# Substitutions in an antibody against a bacterial PqqD family protein

The target is a PqqD family protein: MAERTQPNKICRPREDLGIERIEDDLLILDKRNQKVHQLNTTASVIWANIIAGQETDGIVREIVETFDISPEVASQDVTRIVDEFCALGLLENPAEHSNH

The starting antibody Fv, numbered sequentially along each chain: VH: EVKLHQSGAELVNPGASVKISCKAPGYTFHSRYMEWVKQRPGHGLEWIGEIDTRDGDTNYNEKFKDKATFTADTSSNTAYMQLSSLTSDDSAVYYCAKGRFLYWGQGTTVTVSS VL: DIELTQSPSSMYASLGERVTITCKASQDIYSLLNWFQQKPGKSPKTLIYHLGYLKDGVPSRFSGSGSGQDYSLIISSLEFEDMGIYYCLQLYNSPLTFGGGTKLELK

Here is the predicted structure of the unmutated complex.
């Protein structure tokens, strides 16, 4: 059972990241944390679609269509990779106005 | 090798309708969407729209929403585009494409007689 | 609608030349762009997809580059079989839109 623990409406990349392309990989330069992250082709396409403002379902569609993998595998990969981006601090948590 | 097979050329009268088929291979793509594209000589390529072949959801280019209607038959791995109220402006080669345009059909020529 | 402007509209080049074809978008398309080759009487053939990735089976002399609004298709050393019309397509926003094409002819 894969439940989202946060709303996926606003998943925004940090604006202080550097982006470079080396061969088939993207490098994300995180100067704030003094780290470099290397993304393979699949992760790079996921990242580009996040930057373009796609929601999770749209990203899963792009992965299924581009790489012709099952929706189940694509959904698992997208979830895992987005969670890694969050854990690495590359995505800002939704700017929820926590006025509950 | 992925090959999309489209139905044959059509010669039709103005005001008629035509239905073009696009069949994916007998084994199933995981890819669900079929794209449709119009090409007239000297006018380049125009995206008509797309259909999710598994649930029938469609997304039409507004320019074509009163011209084209998409359907799909999952049991035969075939998508269809019907063009209605044909005029000479509809004379073109029509393509289907799949996998975010990584795979294309061979094209179907529609000629609307004058 | 996002407009794609290709340059040049046509060109002549010799075997072995480096060829560059450009595609300019009317707004940022976030590298969500494909390149196609179309030979006379044939359907389009995809060369390059998102972020400039080369489709499997396409010769390595083809490459895609660019970001933001400005993209290029590059043929490092022109071969006889590369004659045809080249199109870009943006896949960022509906409606999906194609560039006007670049006709590449051998001298």
């Amino acid at each position: 059972m894969a439940e989202r623990t946060q709303p996926n409406k606003i998943c925004r990349p940090r604006e202080d990241l550097g982006i470079e392309r080396i061969e088939d990989d993207l490098l994300i330069l995180d100067k704030r944390n003094q780290k470099v992250h290397q993304l393979n082709t699949t992760a790079s396409v996921i990242w580009a679609n996040i930057i373009a403002g796609q929601e999770t379902d749209g990203i899963v569609r792009e992965i299924v269509e581009t790489f012709d993998i099952s929706p189940e595998v694509a959904s698992q990969d997208v979830t895992r990779i987005v969670d890694e981006f969050c854990a690495l601090g590359l995505l800002e948590n939704p700017a929820e106005h926590s006025n509950h | 090798e992925v090959k999309l097979h489209q139905s044959g050329a059509e010669l039709v009268n103005p005001g008629a309708s035509v239905k073009i088929s696009c069949k994916a291979p007998g084994y199933t793509f995981h890819s669900r969407y079929m794209e449709w594209v119009k090409q007239r000589p000297g006018h380049g390529l125009e995206w008509i729209g797309e259909i999710d072949t598994r649930d029938g959801d469609t997304n039409y280019n507004e320019k074509f929403k009163d011209k084209a209607t998409f359907t799909a038959d999952t049991s035969s791995n075939t998508a269809y585009m019907q063009l209605s109220s044909l005029t000479s402006d509809d004379s073109a080669v029509y393509y289907c494409a799949k996998g975010r345009f990584l795979y294309w059909g061979q094209g179907t020529t529609v000629t609307v007689s004058s | 609608d996002i407009e794609l402007t290709q340059s040049p509209s046509s060109m002549y080049a010799s075997l072995g030349e480096r060829v560059t074809i450009t595609c300019k978008a009317s707004q940022d398309i976030y590298s969500l762009l494909n390149w196609f080759q179309q030979k006379p009487g044939k359907s389009p053939k995809t060369l390059i997809y998102h972020l400039g990735y080369l489709k499997d089976g396409v010769p390595s002399r083809f490459s895609g580059s660019g970001s933001g609004q400005d993209y290029s298709l590059i043929i490092s050393s022109l071969e006889f079989e590369d004659m045809g019309i080249y199109y870009c397509l943006q896949l960022y926003n509906s409606p999906l839109t194609f560039g006007g094409g670049t006709k590449l002819e051998l001298k």

Nothing here was measured: every structure and every effect on binding is a model's prediction.

## Heavy H30S

Heavy H30 lies against the target's D68–S70 loop, with a backbone hydrogen bond to D68. What is the verdict on serine here? Strongly detrimental, by prediction. The mutant finds no reliable pose, perhaps because serine cannot cover the loop as the ring does. The starting design remains the incumbent.

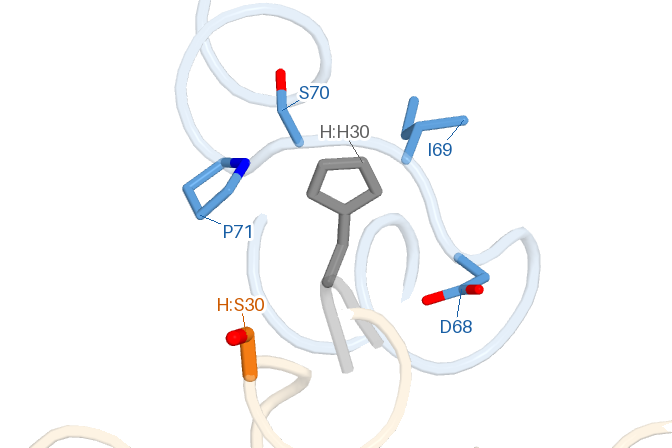
Heavy H30S overlaid on the earlier pose near D68, I69 and S70, with the old side chain gray, the new one orange and target residues blue. The close-ups each come from a single predicted structure, whose polar contacts are dashed; the text counts only contacts that most of the models share.

## Light L32N

Light L32 grazes the target's helical A48, N49 and A52. Would an asparagine mutant lose grip? Yes, its predicted grip loosens sharply. No dependable pose emerges, and leucine's faint contacts do not explain why.

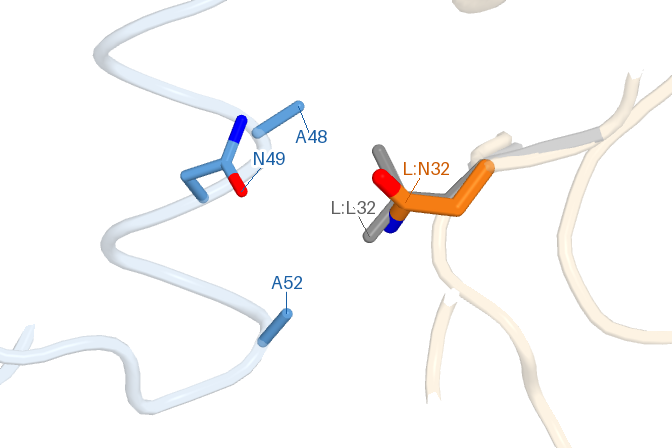
Light L32N overlaid near A48, N49 and A52.

## Heavy R32G and light Y30D/L51D/Y92M

Heavy R32's backbone bonds to target E65. Light Y30 and Y92 share target A52, while light L51 rests on S44, V45 and A48. How does replacing all four affect binding? Modelled binding suffers badly, and placement becomes uncertain. Aspartates against largely nonpolar surface are plausible culprits, though none is tested alone.

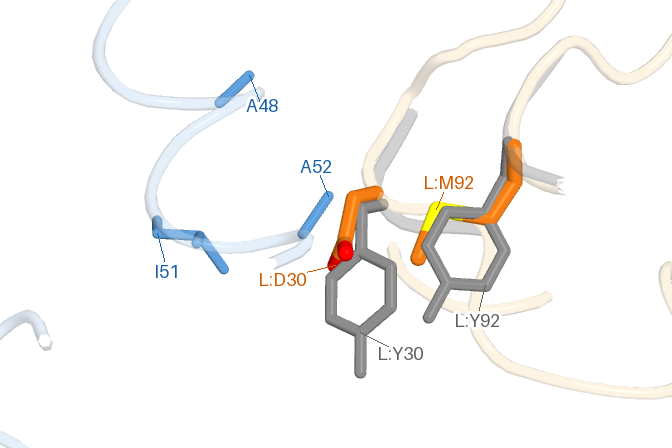
Light Y30D/Y92M overlaid near A48, I51 and A52.

## Heavy F29W and light Y53I

Heavy F29 leans on target D68. Light Y53 touches target R21, D24, T41 and S44, hydrogen-bonding to D24's backbone. What is the verdict? Predicted to be beneficial, making this mutant the incumbent.

Heavy W29 still meets D68, and light I53 keeps only D24 and T41. Light L54 gains a backbone bond to D24, while light L51 leaves S44, V45 and A48. The smaller isoleucine may let its loop resettle, but either substitution could be responsible.

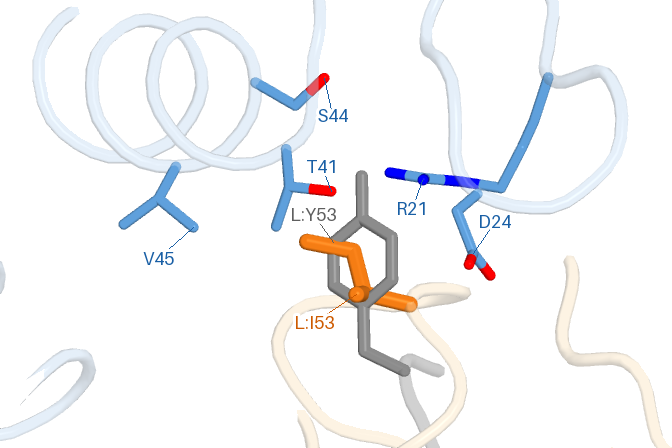
Light Y53I among R21, D24, T41, S44 and V45.

## Heavy W29F/G99R

Heavy W29 contacts target D68, and heavy G99 skims E65 and T66. Would this mutant lose grip? No, its expected grip stays about the same, so the incumbent stands. Phenylalanine retains D68, while arginine lies along E65, F67 and D68 and bonds to T66's backbone. Added contacts need not bring a net gain.

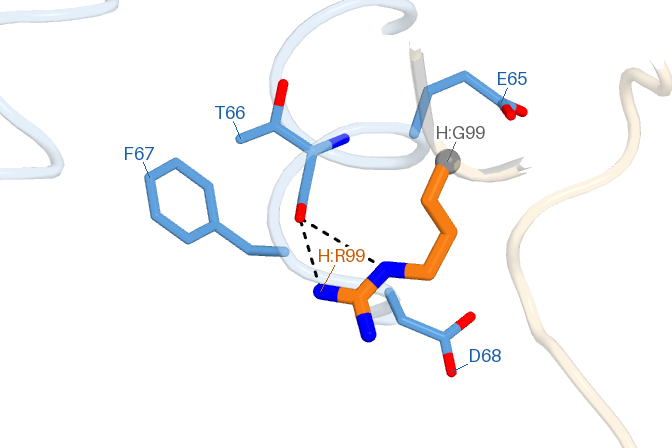
Heavy G99R beside E65, T66, F67 and D68.

## Heavy E50T/G99E and light Y49W/G52P

Heavy E50 forms a salt bridge with target R61, and light Y49 rests on T66. Heavy G99 brushes E65 and T66, and light G52 brushes R21, E23 and D24. What is the effect on binding? Very unfavourable in the model, with no trustworthy pose. Losing the bridge, adding acid near E65 or constraining a loop with proline could each contribute.

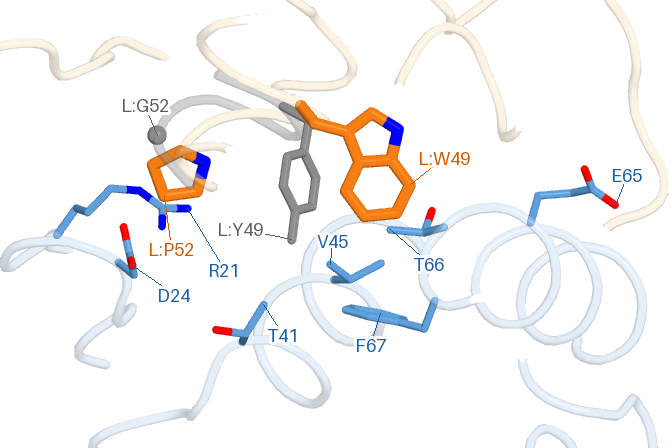
Light Y49W/G52P overlaid near R21, D24, V45 and T66.

## Heavy Y33R/R100L and light Y30D/L54M

Heavy Y33 covers target R61 and E65, and heavy R100 pairs with E62. Light Y30 touches I51 and A52, and light L54's backbone bonds to D24. What is the verdict? Severely detrimental, as computed, with no settled pose. Possible causes include the forfeited salt bridge and a new positive charge facing R61.

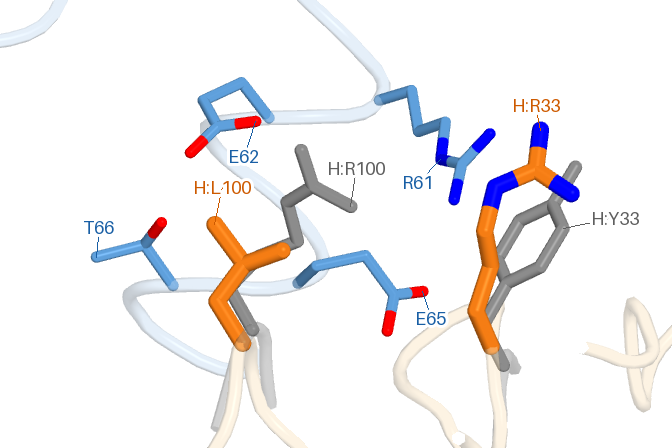
Heavy Y33R/R100L overlaid near R61, E62 and E65.

## Heavy S31G/Y33S/R100Y and light I53F

Heavy S31 hydrogen-bonds to target E65 and D68, heavy Y33 and R100 flank E65, and light I53 meets D24 and T41. Would this mutant lose grip? Yes, its predicted grip weakens greatly, and no convincing pose survives. Removing a hydroxyl, a ring and a positive charge together probably leaves the acidic helix poorly matched.

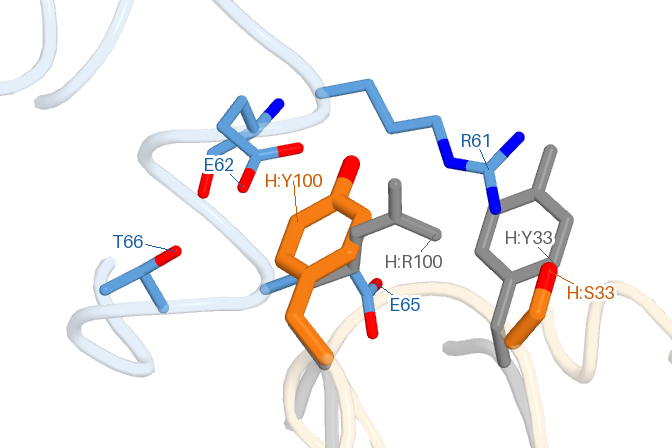
Heavy Y33S/R100Y overlaid near R61, E62 and E65.

## Heavy S31V/Y33F

Heavy S31 and Y33 both hydrogen-bond to target E65, the latter through its backbone. How does binding respond? The prediction is a steep decline, without a credible pose. Phenylalanine preserves the ring, so suspicion leans toward valine, which is branched and lacks serine's hydroxyl.

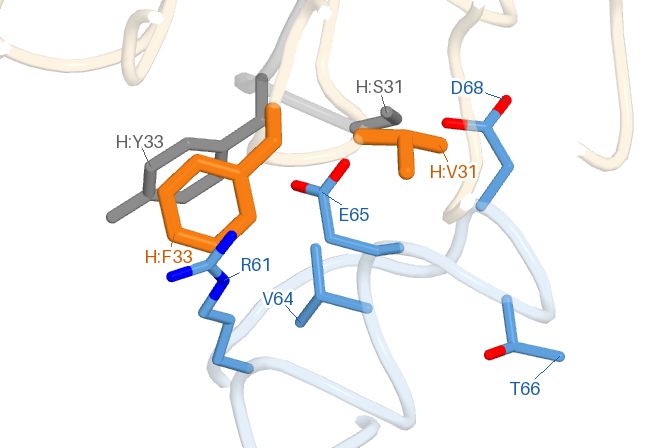
Heavy S31V/Y33F overlaid near R61, E65 and D68.

## Heavy L102I and light L54F

Heavy L102 sits against target T66, and light L54 makes its backbone bond to D24. What is the verdict? Detrimental, according to the model. Isoleucine keeps T66, but phenylalanine only grazes E23 and D24. The ring may shift the backbone out of bonding range.

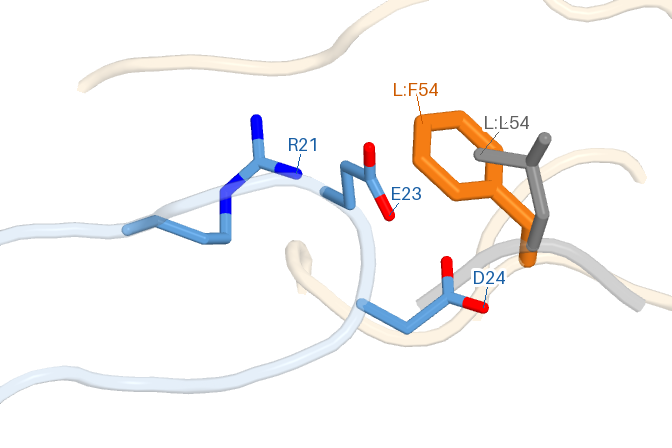
Light L54F beside R21, E23 and D24.

## Heavy S31T and light Y49D

Heavy S31 bonds to target E65 and D68, while light Y49 covers T66. Would this mutant lose grip? Yes, its expected grip loosens drastically, and its placement is unresolved. Threonine's extra methyl may crowd the site, or aspartate may suit the acidic helix poorly.

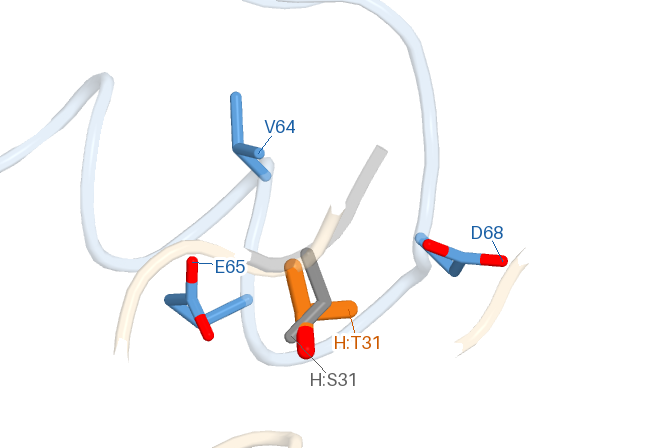
Heavy S31T overlaid near V64, E65 and D68.

## Heavy W29F/G99R and light S31Y/L51A

Heavy W29 touches target D68, and heavy G99 skims E65 and T66. Light S31 has no stable contact, and light L51 now just brushes R21. What is the effect on binding? Favourable: predicted binding improves, and all four substitutions enter the incumbent.

Light Y31 reaches A48 and I51, while light A51 still brushes R21. Heavy F29 keeps D68, and heavy R99 engages T66, F67 and D68. Heavy L102 leaves T66, and contacts with E62 thin out. Since the heavy pair was neutral earlier, the light pair probably matters, perhaps through tyrosine covering nonpolar surface.

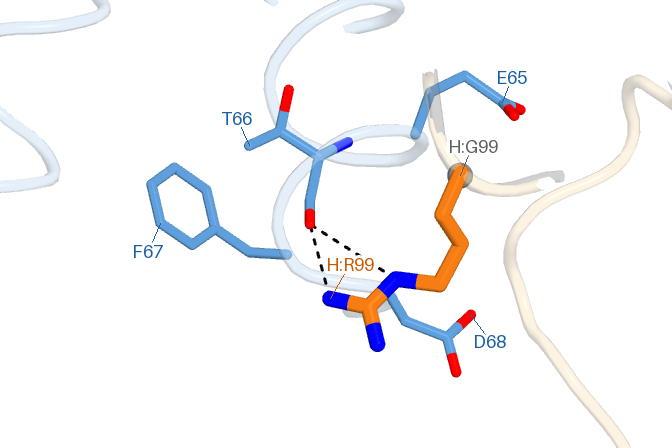
Heavy G99R against E65, T66, F67 and D68.

## Heavy Y33L

Heavy Y33 spans target R61 and E65. What is the verdict on leucine? Roughly neutral by prediction, so tyrosine stays. Leucine keeps the E65 packing and backbone bond but misses R61, and the heavy E50–R61 and heavy S31–E65 links lapse. The ring appears dispensable here.

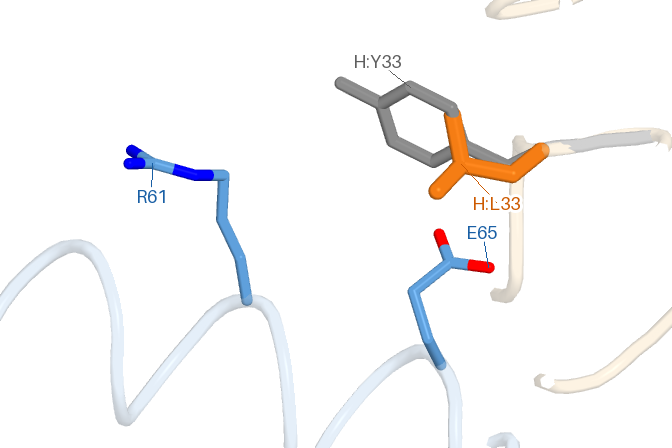
Heavy Y33L beside R61 and E65.

## Light Y31R

Light Y31 lies on target A48 and I51. Would an arginine mutant lose grip? Yes, its modelled grip loosens. Arginine abandons that patch and settles against R21, where like charges probably repel. Renewed E62 contacts from heavy R100 and light H50 do not compensate.

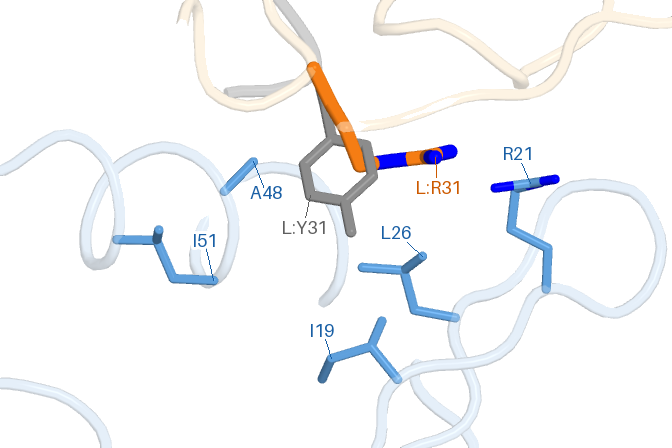
Light Y31R among R21, L26, A48 and I51.

## Light L32H

Light L32 makes only glancing contact with target N49 and A52. How does histidine affect binding? Predicted binding improves, and the mutant becomes the incumbent. Histidine hydrogen-bonds to both N49 and E62, and heavy R100 packs against E62 again, although light Y31 slips off I51. Asparagine fared badly in the starting background, so polarity alone seems insufficient; the ring's reach and geometry may matter.

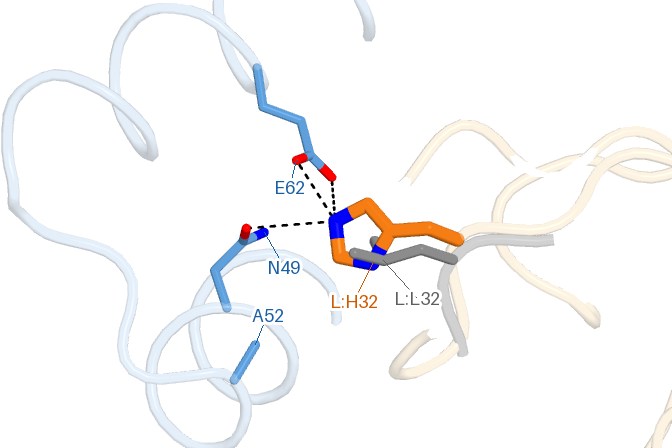
Light L32H beside N49, A52 and E62.

## What this target wants

The best design carries heavy G99R and light S31Y/L32H/L51A/Y53I. It is predicted to bind far better than the start, with a confidently modelled interface: VH: EVKLHQSGAELVNPGASVKISCKAPGYTFHSRYMEWVKQRPGHGLEWIGEIDTRDGDTNYNEKFKDKATFTADTSSNTAYMQLSSLTSDDSAVYYCAKRRFLYWGQGTTVTVSS VL: DIELTQSPSSMYASLGERVTITCKASQDIYYHLNWFQQKPGKSPKTLIYHAGILKDGVPSRFSGSGSGQDYSLIISSLEFEDMGIYYCLQLYNSPLTFGGGTKLELK

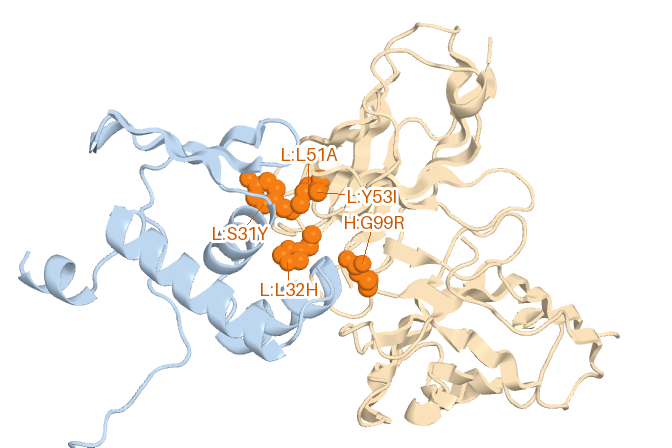
The final complex, with the target pale blue, the binder pale orange and changed side chains as orange spheres.

Along the target's R61–F67 helix and following loop, the predictions favor histidine at heavy 30, serine at heavy 31 and a sizeable hydrophobic side chain at heavy 33. Heavy R100 meets E62 and heavy E50 meets R61, while heavy R99 and light Y49 contact T66. Support for heavy 31, 50 and 100 and light 49 comes only from combined substitutions.

Around target A48–A52, the predictions favor tyrosines at light 30 and 31, with histidine at light 32 linking N49 to E62. Near D24, they favor light I53 and L54 with its backbone bond, though neither is isolated.

They argue against serine at heavy 30, asparagine at light 32 and positive charge beside R21. More tentatively, they discourage aspartate at light 30, 49 or 51 and branching at heavy 31.